Designing an antibody against a DNA-binding HTH domain

The target is a DNA-binding HTH domain-containing protein from the Bacteroidota/Chlorobiota group.

Target sequence: MKTKKVYLPRGVIQLVARKLGITRQNVYQRLKRNDEFTIDLLENVLRDYIKEQNERNQRAKLKLEFIKEQLKRFNGLS

Starting antibody Fv, with heavy (HC) and light (LC) chains each numbered sequentially: VH: EVQLLESGGGLVQPGGSLRLSCAVSGITVEDYAFNWVRQAPGKGLEWIGIIIYMGKTVYATWAKGRFTISRDNSKNTVYLQMNSLRAEDTAVYYCARSRGADDDSDGFGLWGQGTLVTVSS VL: DIQMTQSPSSVSASVGDRVTITCQSSPSSSDIEVSWYQQKPGKAPKLLIYEASNLASGVPSRFSGSGSGTDFTLTISSLQPEDFATYYCGGSYYSSFPRTFGGGTKVEIK

Predicted complex (target, then binder):
């Protein structure tokens, strides 16, 4: 059976490596071997990463709406 | 700046116990892996064990049963509990952080100054 | 636990000499992660090389590491007066956490 190669964000792998005190190469080796402890940690780190990206995107959307509203007032459209 | 500071060393009788502390500043202790390493006078380095994510610990085979690594996240401190001490446990004890992915390196890149434990009658 | 046999135990060399230190791991098994450390008297060890061949930040380029499998080498291409120290290898299996240090090599300047 061929194992599917999984691409992960570098920052996620770096954080997993940091928490385990091992190299990024070692993290990939453990994932290849289906190490449950490493997989559970990876899932937690991924969950936090996705949450942070969503929060960042939401803040950017709010900032853009604020800028659009200020431009309308500057141009006298209200 | 990140710093590791060992303390709690001193003179202890054979068969006694001692707890060493590694006070960590500049980083949150639970986000990193920390090692204990010792060095007897005039001798080489000897790895004792590591504490990692969720408080999981792993020890050298010779250290199992006598040495216990723990941490207190509220004090940002890692501990080494040593029991049933013997003369051959006389050494300088270091804590060391495993360098994380931020440094793009492995091994023990940040060490404390060490604390001396002397086991003598 | 992995065993690391380091040689020589000491070397006496002149400034400018090429110095080679070796470590051999046993028992033989999967890939081994190897690092190298320098320690001066009264000081904590300093990481020189990680992952067998990668230079740690701030380490002079005269230091290099090589090797694979069970045999690993630290080389100082042109020994400097500040390189007087004891050197240790440290090794572990990629699939585990336990690490073992070699016995050390004391480098003495003639």
């Amino acid at each position: 059976m061929k194992t599917k190669k999984v691409y992960l964000p570098r920052g996620v792998i770096q954080l997993v490596a940091r928490k385990l005190g091992i190299t990024r190469q070692n993290v990939y080796q453990r994932l290849k071997r289906n190490d449950e402890f490493t997989i559970d940690l990876l899932e937690n780190v991924l969950r936090d990463y996705i949450k942070e990206q969503n929060e960042r995107n939401q803040r950017a959307k709010l900032k853009l709406e604020f800028i659009k509203e200020q431009l309308k007032r500057f141009n006298g459209l209200s | 700046e990140v710093q590791l500071l060992e303390s709690g060393g001193g003179l202890v009788q054979p068969g006694g116990s001692l707890r060493l502390s590694c006070a960590v500043s500049g980083i949150t202790v639970e986000d990193y892996a920390f090692n204990w390493v010792r060095q007897a006078p005039g001798k080489g380095l000897e790895w004792i064990g590591i504490i990692i994510y969720m408080g999981k610990t792993v020890y050298a085979t010779w250290a199992k049963g006598r040495f216990t690594i723990s941490r207190d996240n509220s004090k940002n401190t890692v501990y080494l509990q040593m029991n049933s001490l013997r003369a051959e446990d006389t050494a300088v004890y270091y804590c060391a952080r495993s360098r994380g992915a931020d440094d793009d390196s492995d091994g023990f890149g940040l060490w404390g100054q060490g604390t001396l434990v002397t086991v003598s009658s | 636990d992995i065993q690391m046999t380091q040689s020589p135990s000491s070397v006496s060399a002149s400034v400018g000499d090429r110095v080679t230190i070796t470590c051999q791991s046993s028992p033989s098994s999967s890939d081994i992660e190897v690092s190298w450390y320098q320690q001066k008297p009264g000081k904590a060890p300093k990481l020189l090389i990680y992952e067998a061949s990668n230079l740690a930040s701030g380490v002079p380029s005269r230091f290099s590491g090589s090797g694979s499998g069970t045999d690993f080498t630290l080389t100082i291409s042109s020994l400097q007066p500040e390189d007087f120290a004891t050197y240790y290898c440290g090794g572990s299996y990629y699939s585990s956490f336990p690490r073992t240090f070699g016995g050390g090599t004391k480098v003495e300047i003639k």

The structures and effects described here come from a structural model, so they are plausible predictions that no experiment has verified.

What does HC D104E/LC S96G do to the starting design? HC D104 forms salt bridges with target R10 and R24, and LC S96 hydrogen-bonds to target R30 through its backbone. The pair is predicted to diminish binding, so the start remains the baseline. The model cannot place this design reliably. Glutamate's extra length or glycine's flexibility could be responsible, but their effects cannot be separated.

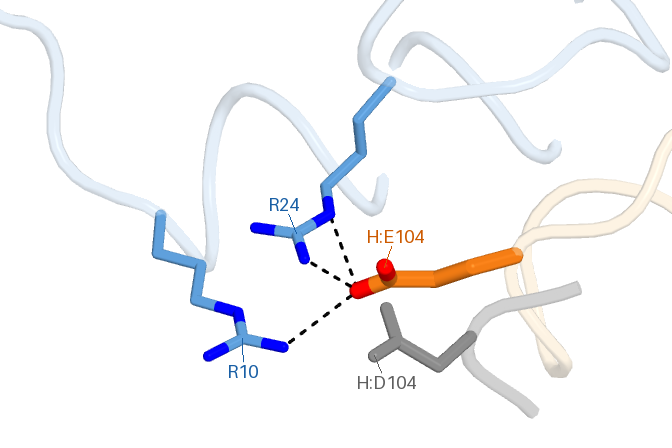
HC D104E near target R10 and R24, with the old side chain in gray, the new one in orange and target residues in blue. Throughout, dashed lines are the polar contacts of just the one model drawn; the text counts only contacts that most of the models share.

How do arginines fare in HC Y32R/Y53R? HC Y32 lies against target R18. HC Y53, in CDR-H2, rests on target K19, F37 and L41, and hydrogen-bonds to N44 and the K19 backbone. This swap is computed to be unfavorable, and no dependable pose emerges. It plausibly gives up aromatic packing while bringing positive charge near target R18 and K19.

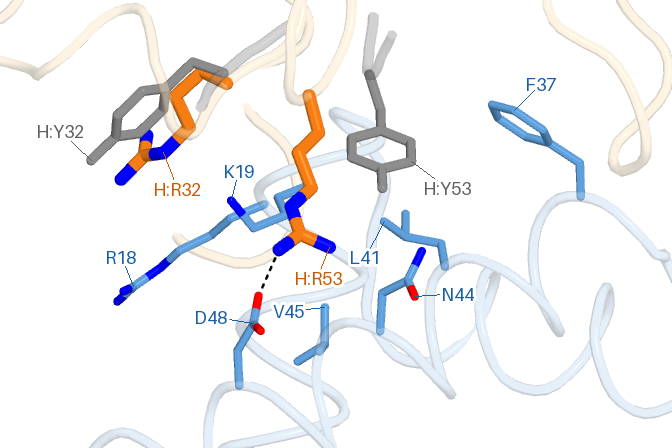
HC Y32R/Y53R with target R18, K19, F37, L41 and N44.

What about HC Y53W alone? It trades the tyrosine touching target K19, F37, L41 and N44 for a larger aromatic ring. The mutation is predicted to boost binding and joins the baseline. Tryptophan loses the hydrogen bonds but packs against all of those residues, plus target D40. Covering more of this helical surface seems to be worth more than the polar contacts.

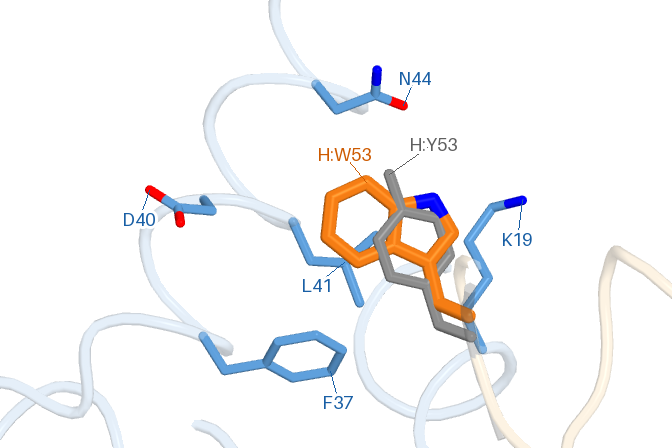
HC Y53W with target K19, F37, D40, L41 and N44.

What happens when HC G109D adds an acid to CDR-H3? The glycine makes no consistent contact with the target. The computed effect is unfavorable, and the binding pose becomes uncertain. Contacts do not explain this, though the loop may need glycine's backbone freedom to hold its shape.

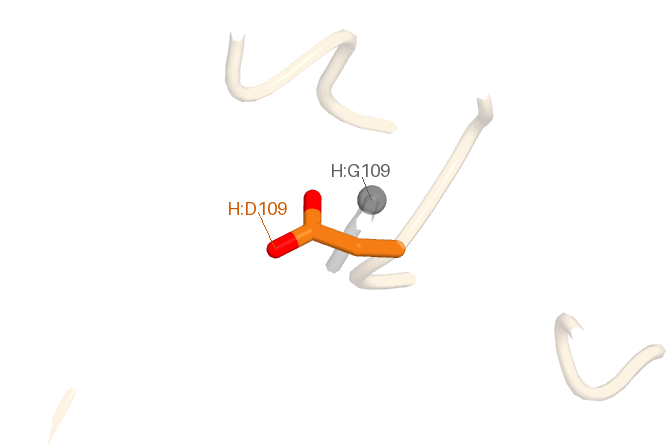
HC G109D, with no target residue close enough to be drawn.

How does LC S96A compare? This CDR-L3 serine holds target R30 with a backbone hydrogen bond. Predicted binding is essentially unchanged, and the baseline keeps serine. Alanine makes the same bond, and nearby LC Y94 picks up a backbone hydrogen bond to target N26. The serine hydroxyl appears dispensable, as expected for a contact made by the main chain.

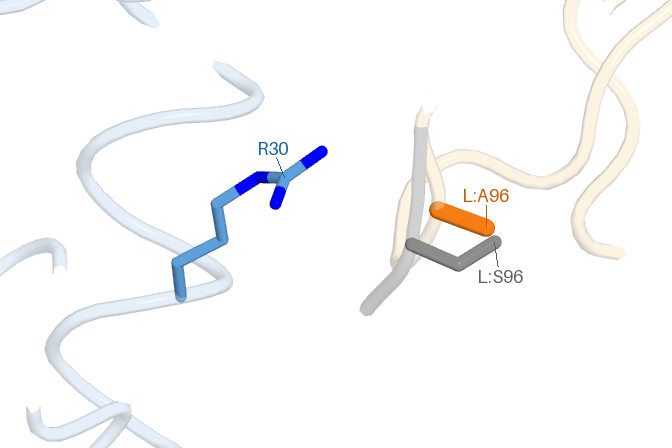
LC S96A beside target R30.

What does a large ring do in HC I52W? The isoleucine, next to HC W53, nestles against target L20 and F37. Tryptophan here is predicted to diminish binding sharply, and the model finds no convincing arrangement for the complex. The patch is hydrophobic, but it probably lacks room for so bulky a side chain.

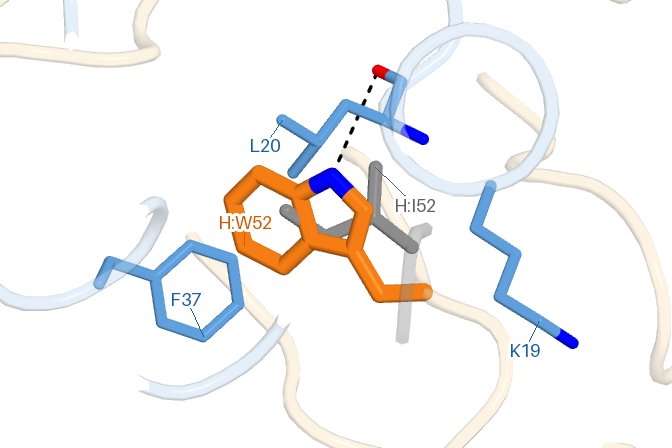
HC I52W with target K19, L20 and F37.

Next, what comes of HC Y32F/LC D31Y? HC Y32 contacts target R18, while LC D31 makes a salt bridge with target R33. Together the mutations are computed to be strongly unfavorable, leaving the pose unresolved. Removing the acid that pairs with R33 is a likely cost, although the missing tyrosine hydroxyl may matter too.

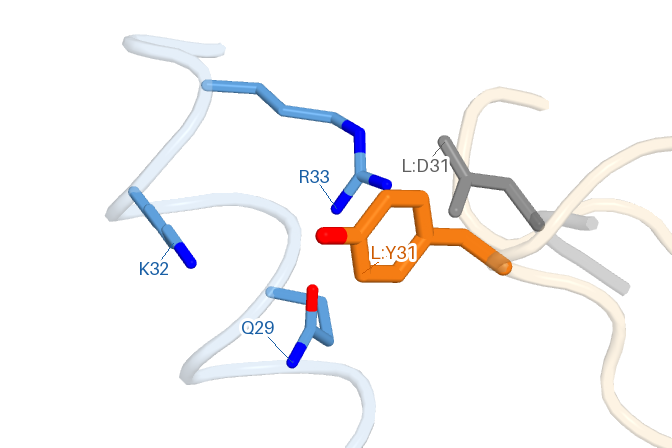
LC D31Y, laid onto the earlier design's pose, with target Q29, K32 and R33.

What if HC R99G removes a side chain from CDR-H3? The arginine only grazes G21 and T23, in a loop between target helices. This is predicted to boost binding, and it is carried forward alongside HC W53. Glycine just brushes target G21, and HC S98 loses its contact there. However, HC D104 now packs against target T23 and R24 and hydrogen-bonds to the R24 backbone. Shedding a long, positive side chain probably lets CDR-H3 settle against this basic target.

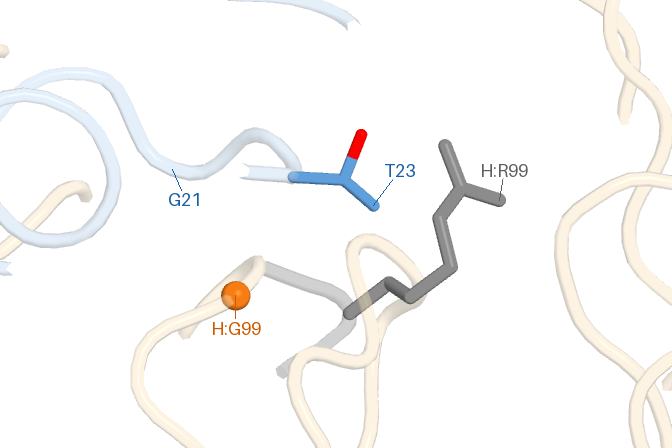
HC R99G with target G21 and T23.

In this new setting, how does the reversion HC W53Y fare? The tryptophan spans target K19, F37, D40, L41 and N44. Going back is computed to be unfavorable, so tryptophan stays. Tyrosine recovers the hydrogen bond to target N44 but no longer reaches D40. Both directions of the swap thus suggest that this site prefers the broader ring.

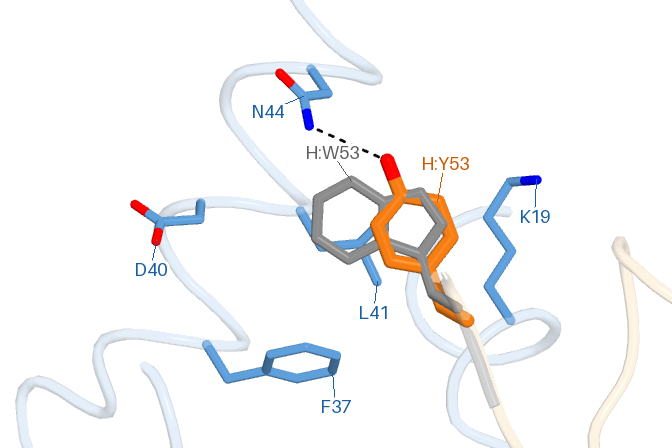
HC W53Y with target K19, F37, D40, L41 and N44.

What follows from LC F97S? This CDR-L3 phenylalanine leans on target L20 and R30. The mutation is predicted to diminish binding greatly, and the antibody has no well-defined placement. A small polar serine presumably cannot replace a ring that can both cover a leucine and lie along an arginine.

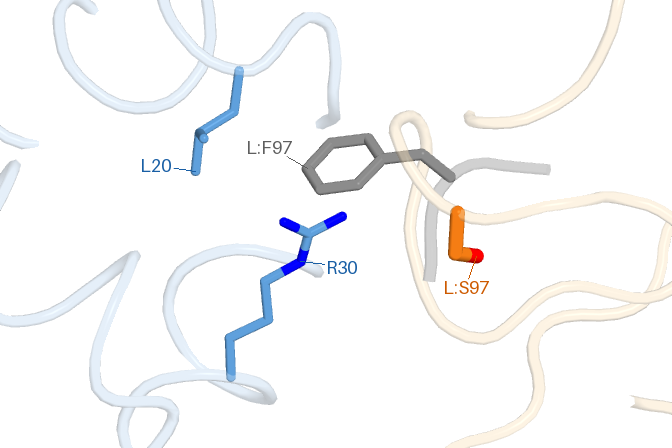
LC F97S with target L20 and R30.

How does HC I52F behave? It puts a ring smaller than tryptophan's in place of the isoleucine touching target L20 and F37. The computed result is highly unfavorable. Phenylalanine keeps L20 but loses F37, and neighboring HC W53 comes away from target F37 and D40. LC Y94 also loses its backbone bond to target N26, while HC S98 regains target G21. The extra bulk seems to displace the tryptophan beside it.

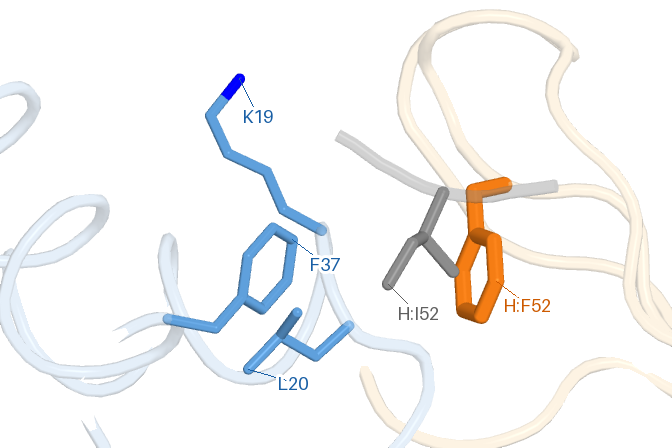
HC I52F with target K19, L20 and F37.

What does a longer, charged side chain do in LC S95R? The serine sits at the edge of contact with target R30 and R33. A large drop in binding is predicted, and the model settles on no trustworthy pose. An arginine so close to these target arginines may be repelled, or may simply not fit.

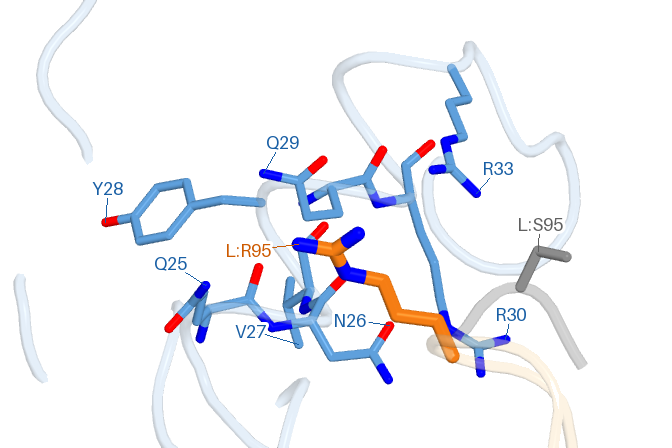
LC S95R, laid onto the earlier design's pose, with target N26, Q29, R30, R33 and their neighbors.

One position along, what is the effect of LC S96P? The serine's contribution is still its backbone hydrogen bond to target R30. Proline is computed to be unfavorable. The bond disappears, leaving only a glancing contact, and new interactions of LC F97 with target I22 and LC R99 with the target G21 backbone do not compensate. Since alanine is tolerated, the likely problem is that proline's ring constrains the backbone.

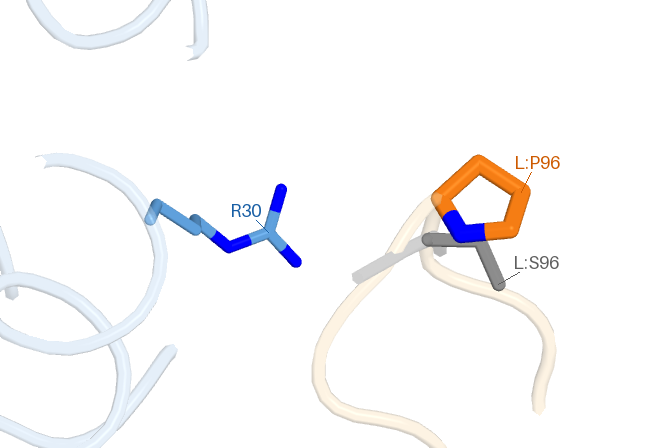
LC S96P beside target R30.

How about LC S92R/Y94Q, elsewhere in CDR-L3? LC S92 has no stable target contact, while LC Y94 rests on target N26 and makes backbone hydrogen bonds to N26 and R30. The pair is predicted to boost binding, and both mutations enter the baseline. LC R92 hydrogen-bonds to target N26, despite the like charge of target R30 nearby. LC Q94 keeps the backbone bonds and adds a hydrogen bond to target R33. Long polar side chains seem to suit this polar helix, though neither mutation can be credited alone.

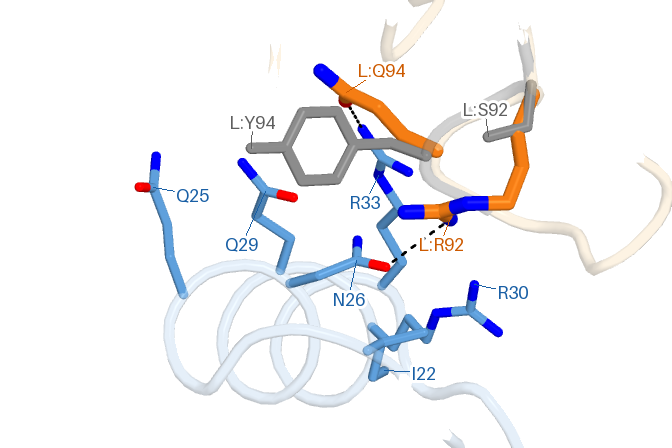
LC S92R/Y94Q with target I22, Q25, N26, Q29, R30 and R33.

Back in CDR-H2, what does HC K56W do? The lysine lies against target F37. Its replacement is computed to be very unfavorable, and no clear binding mode remains. Although pairing aromatic rings can help, a slim, flexible lysine may fit beside F37 where a rigid tryptophan cannot.

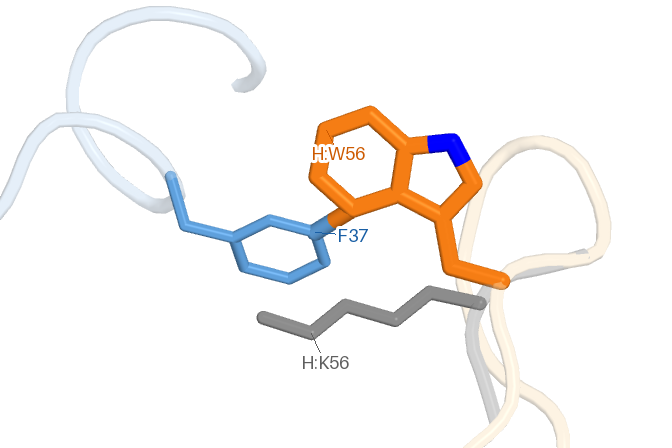
HC K56W beside target F37.

With CDR-L3 now changed, how does HC I52F compare? In this baseline the isoleucine packs against target F37 only. The mutation is again predicted to diminish binding, though less severely. Phenylalanine reaches both L20 and F37, HC W53 gains target K19, and HC E30 and A33 make backbone hydrogen bonds to K19. But HC W53 once more loses target F37 and D40, and HC D104 loses its packing on target T23. The repeated loss suggests that a ring here disrupts the tryptophan's fit.

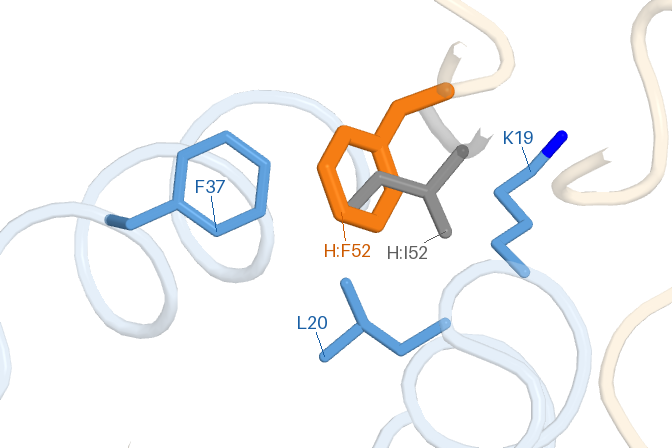
HC I52F with target K19, L20 and F37.

The best design overall carries HC Y53W/R99G and LC S92R/Y94Q. It is predicted to bind far better than the start, with moderate confidence in the modelled interface.

Its sequence is: VH: EVQLLESGGGLVQPGGSLRLSCAVSGITVEDYAFNWVRQAPGKGLEWIGIIIWMGKTVYATWAKGRFTISRDNSKNTVYLQMNSLRAEDTAVYYCARSGGADDDSDGFGLWGQGTLVTVSS VL: DIQMTQSPSSVSASVGDRVTITCQSSPSSSDIEVSWYQQKPGKAPKLLIYEASNLASGVPSRFSGSGSGTDFTLTISSLQPEDFATYYCGGRYQSSFPRTFGGGTKVEIK

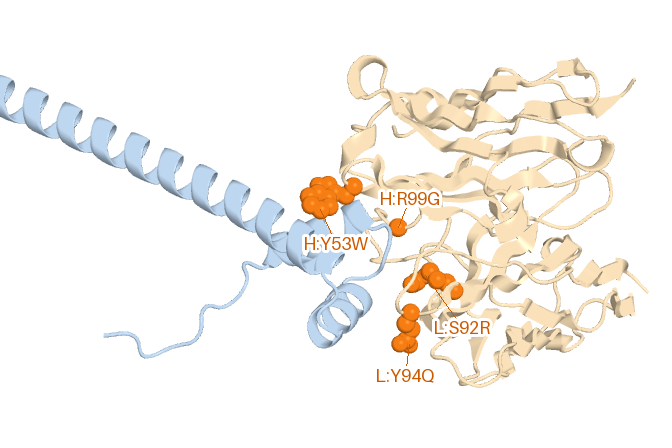
The final complex, with the target in pale blue, the binder in pale orange and side chains that differ from the start as orange spheres.

So what does this target want from a binder? On the helix bearing target F37, D40, L41 and N44, the predictions favor a broad tryptophan at HC 53, flanked by a compact isoleucine at HC 52 and a slender lysine at HC 56. At the target's G21 to T23 loop and adjoining R24, they favor glycine at HC 99, with HC D104 gripping R24 and HC D106, LC Y50 and LC E51 meeting T23. HC D31 and Y32 supply an acid for target K19 and a ring for R18.

Along target N26, R30 and R33, the predictions favor polar partners: LC R92 and Q94 as a pair, the acid LC D31, and serine or alanine at LC 96 to preserve the backbone bond. LC 97 appears to need a hydrophobic ring against target L20 and R30. They disfavor aromatics at HC 52, tryptophan at HC 56, aspartate at HC 109 and proline at LC 96. Added positive charge also calls for care on this basic surface: arginine is disfavored at LC 95 and at HC 32 and 53 together, yet accommodated at LC 92, where it finds a hydrogen-bond partner.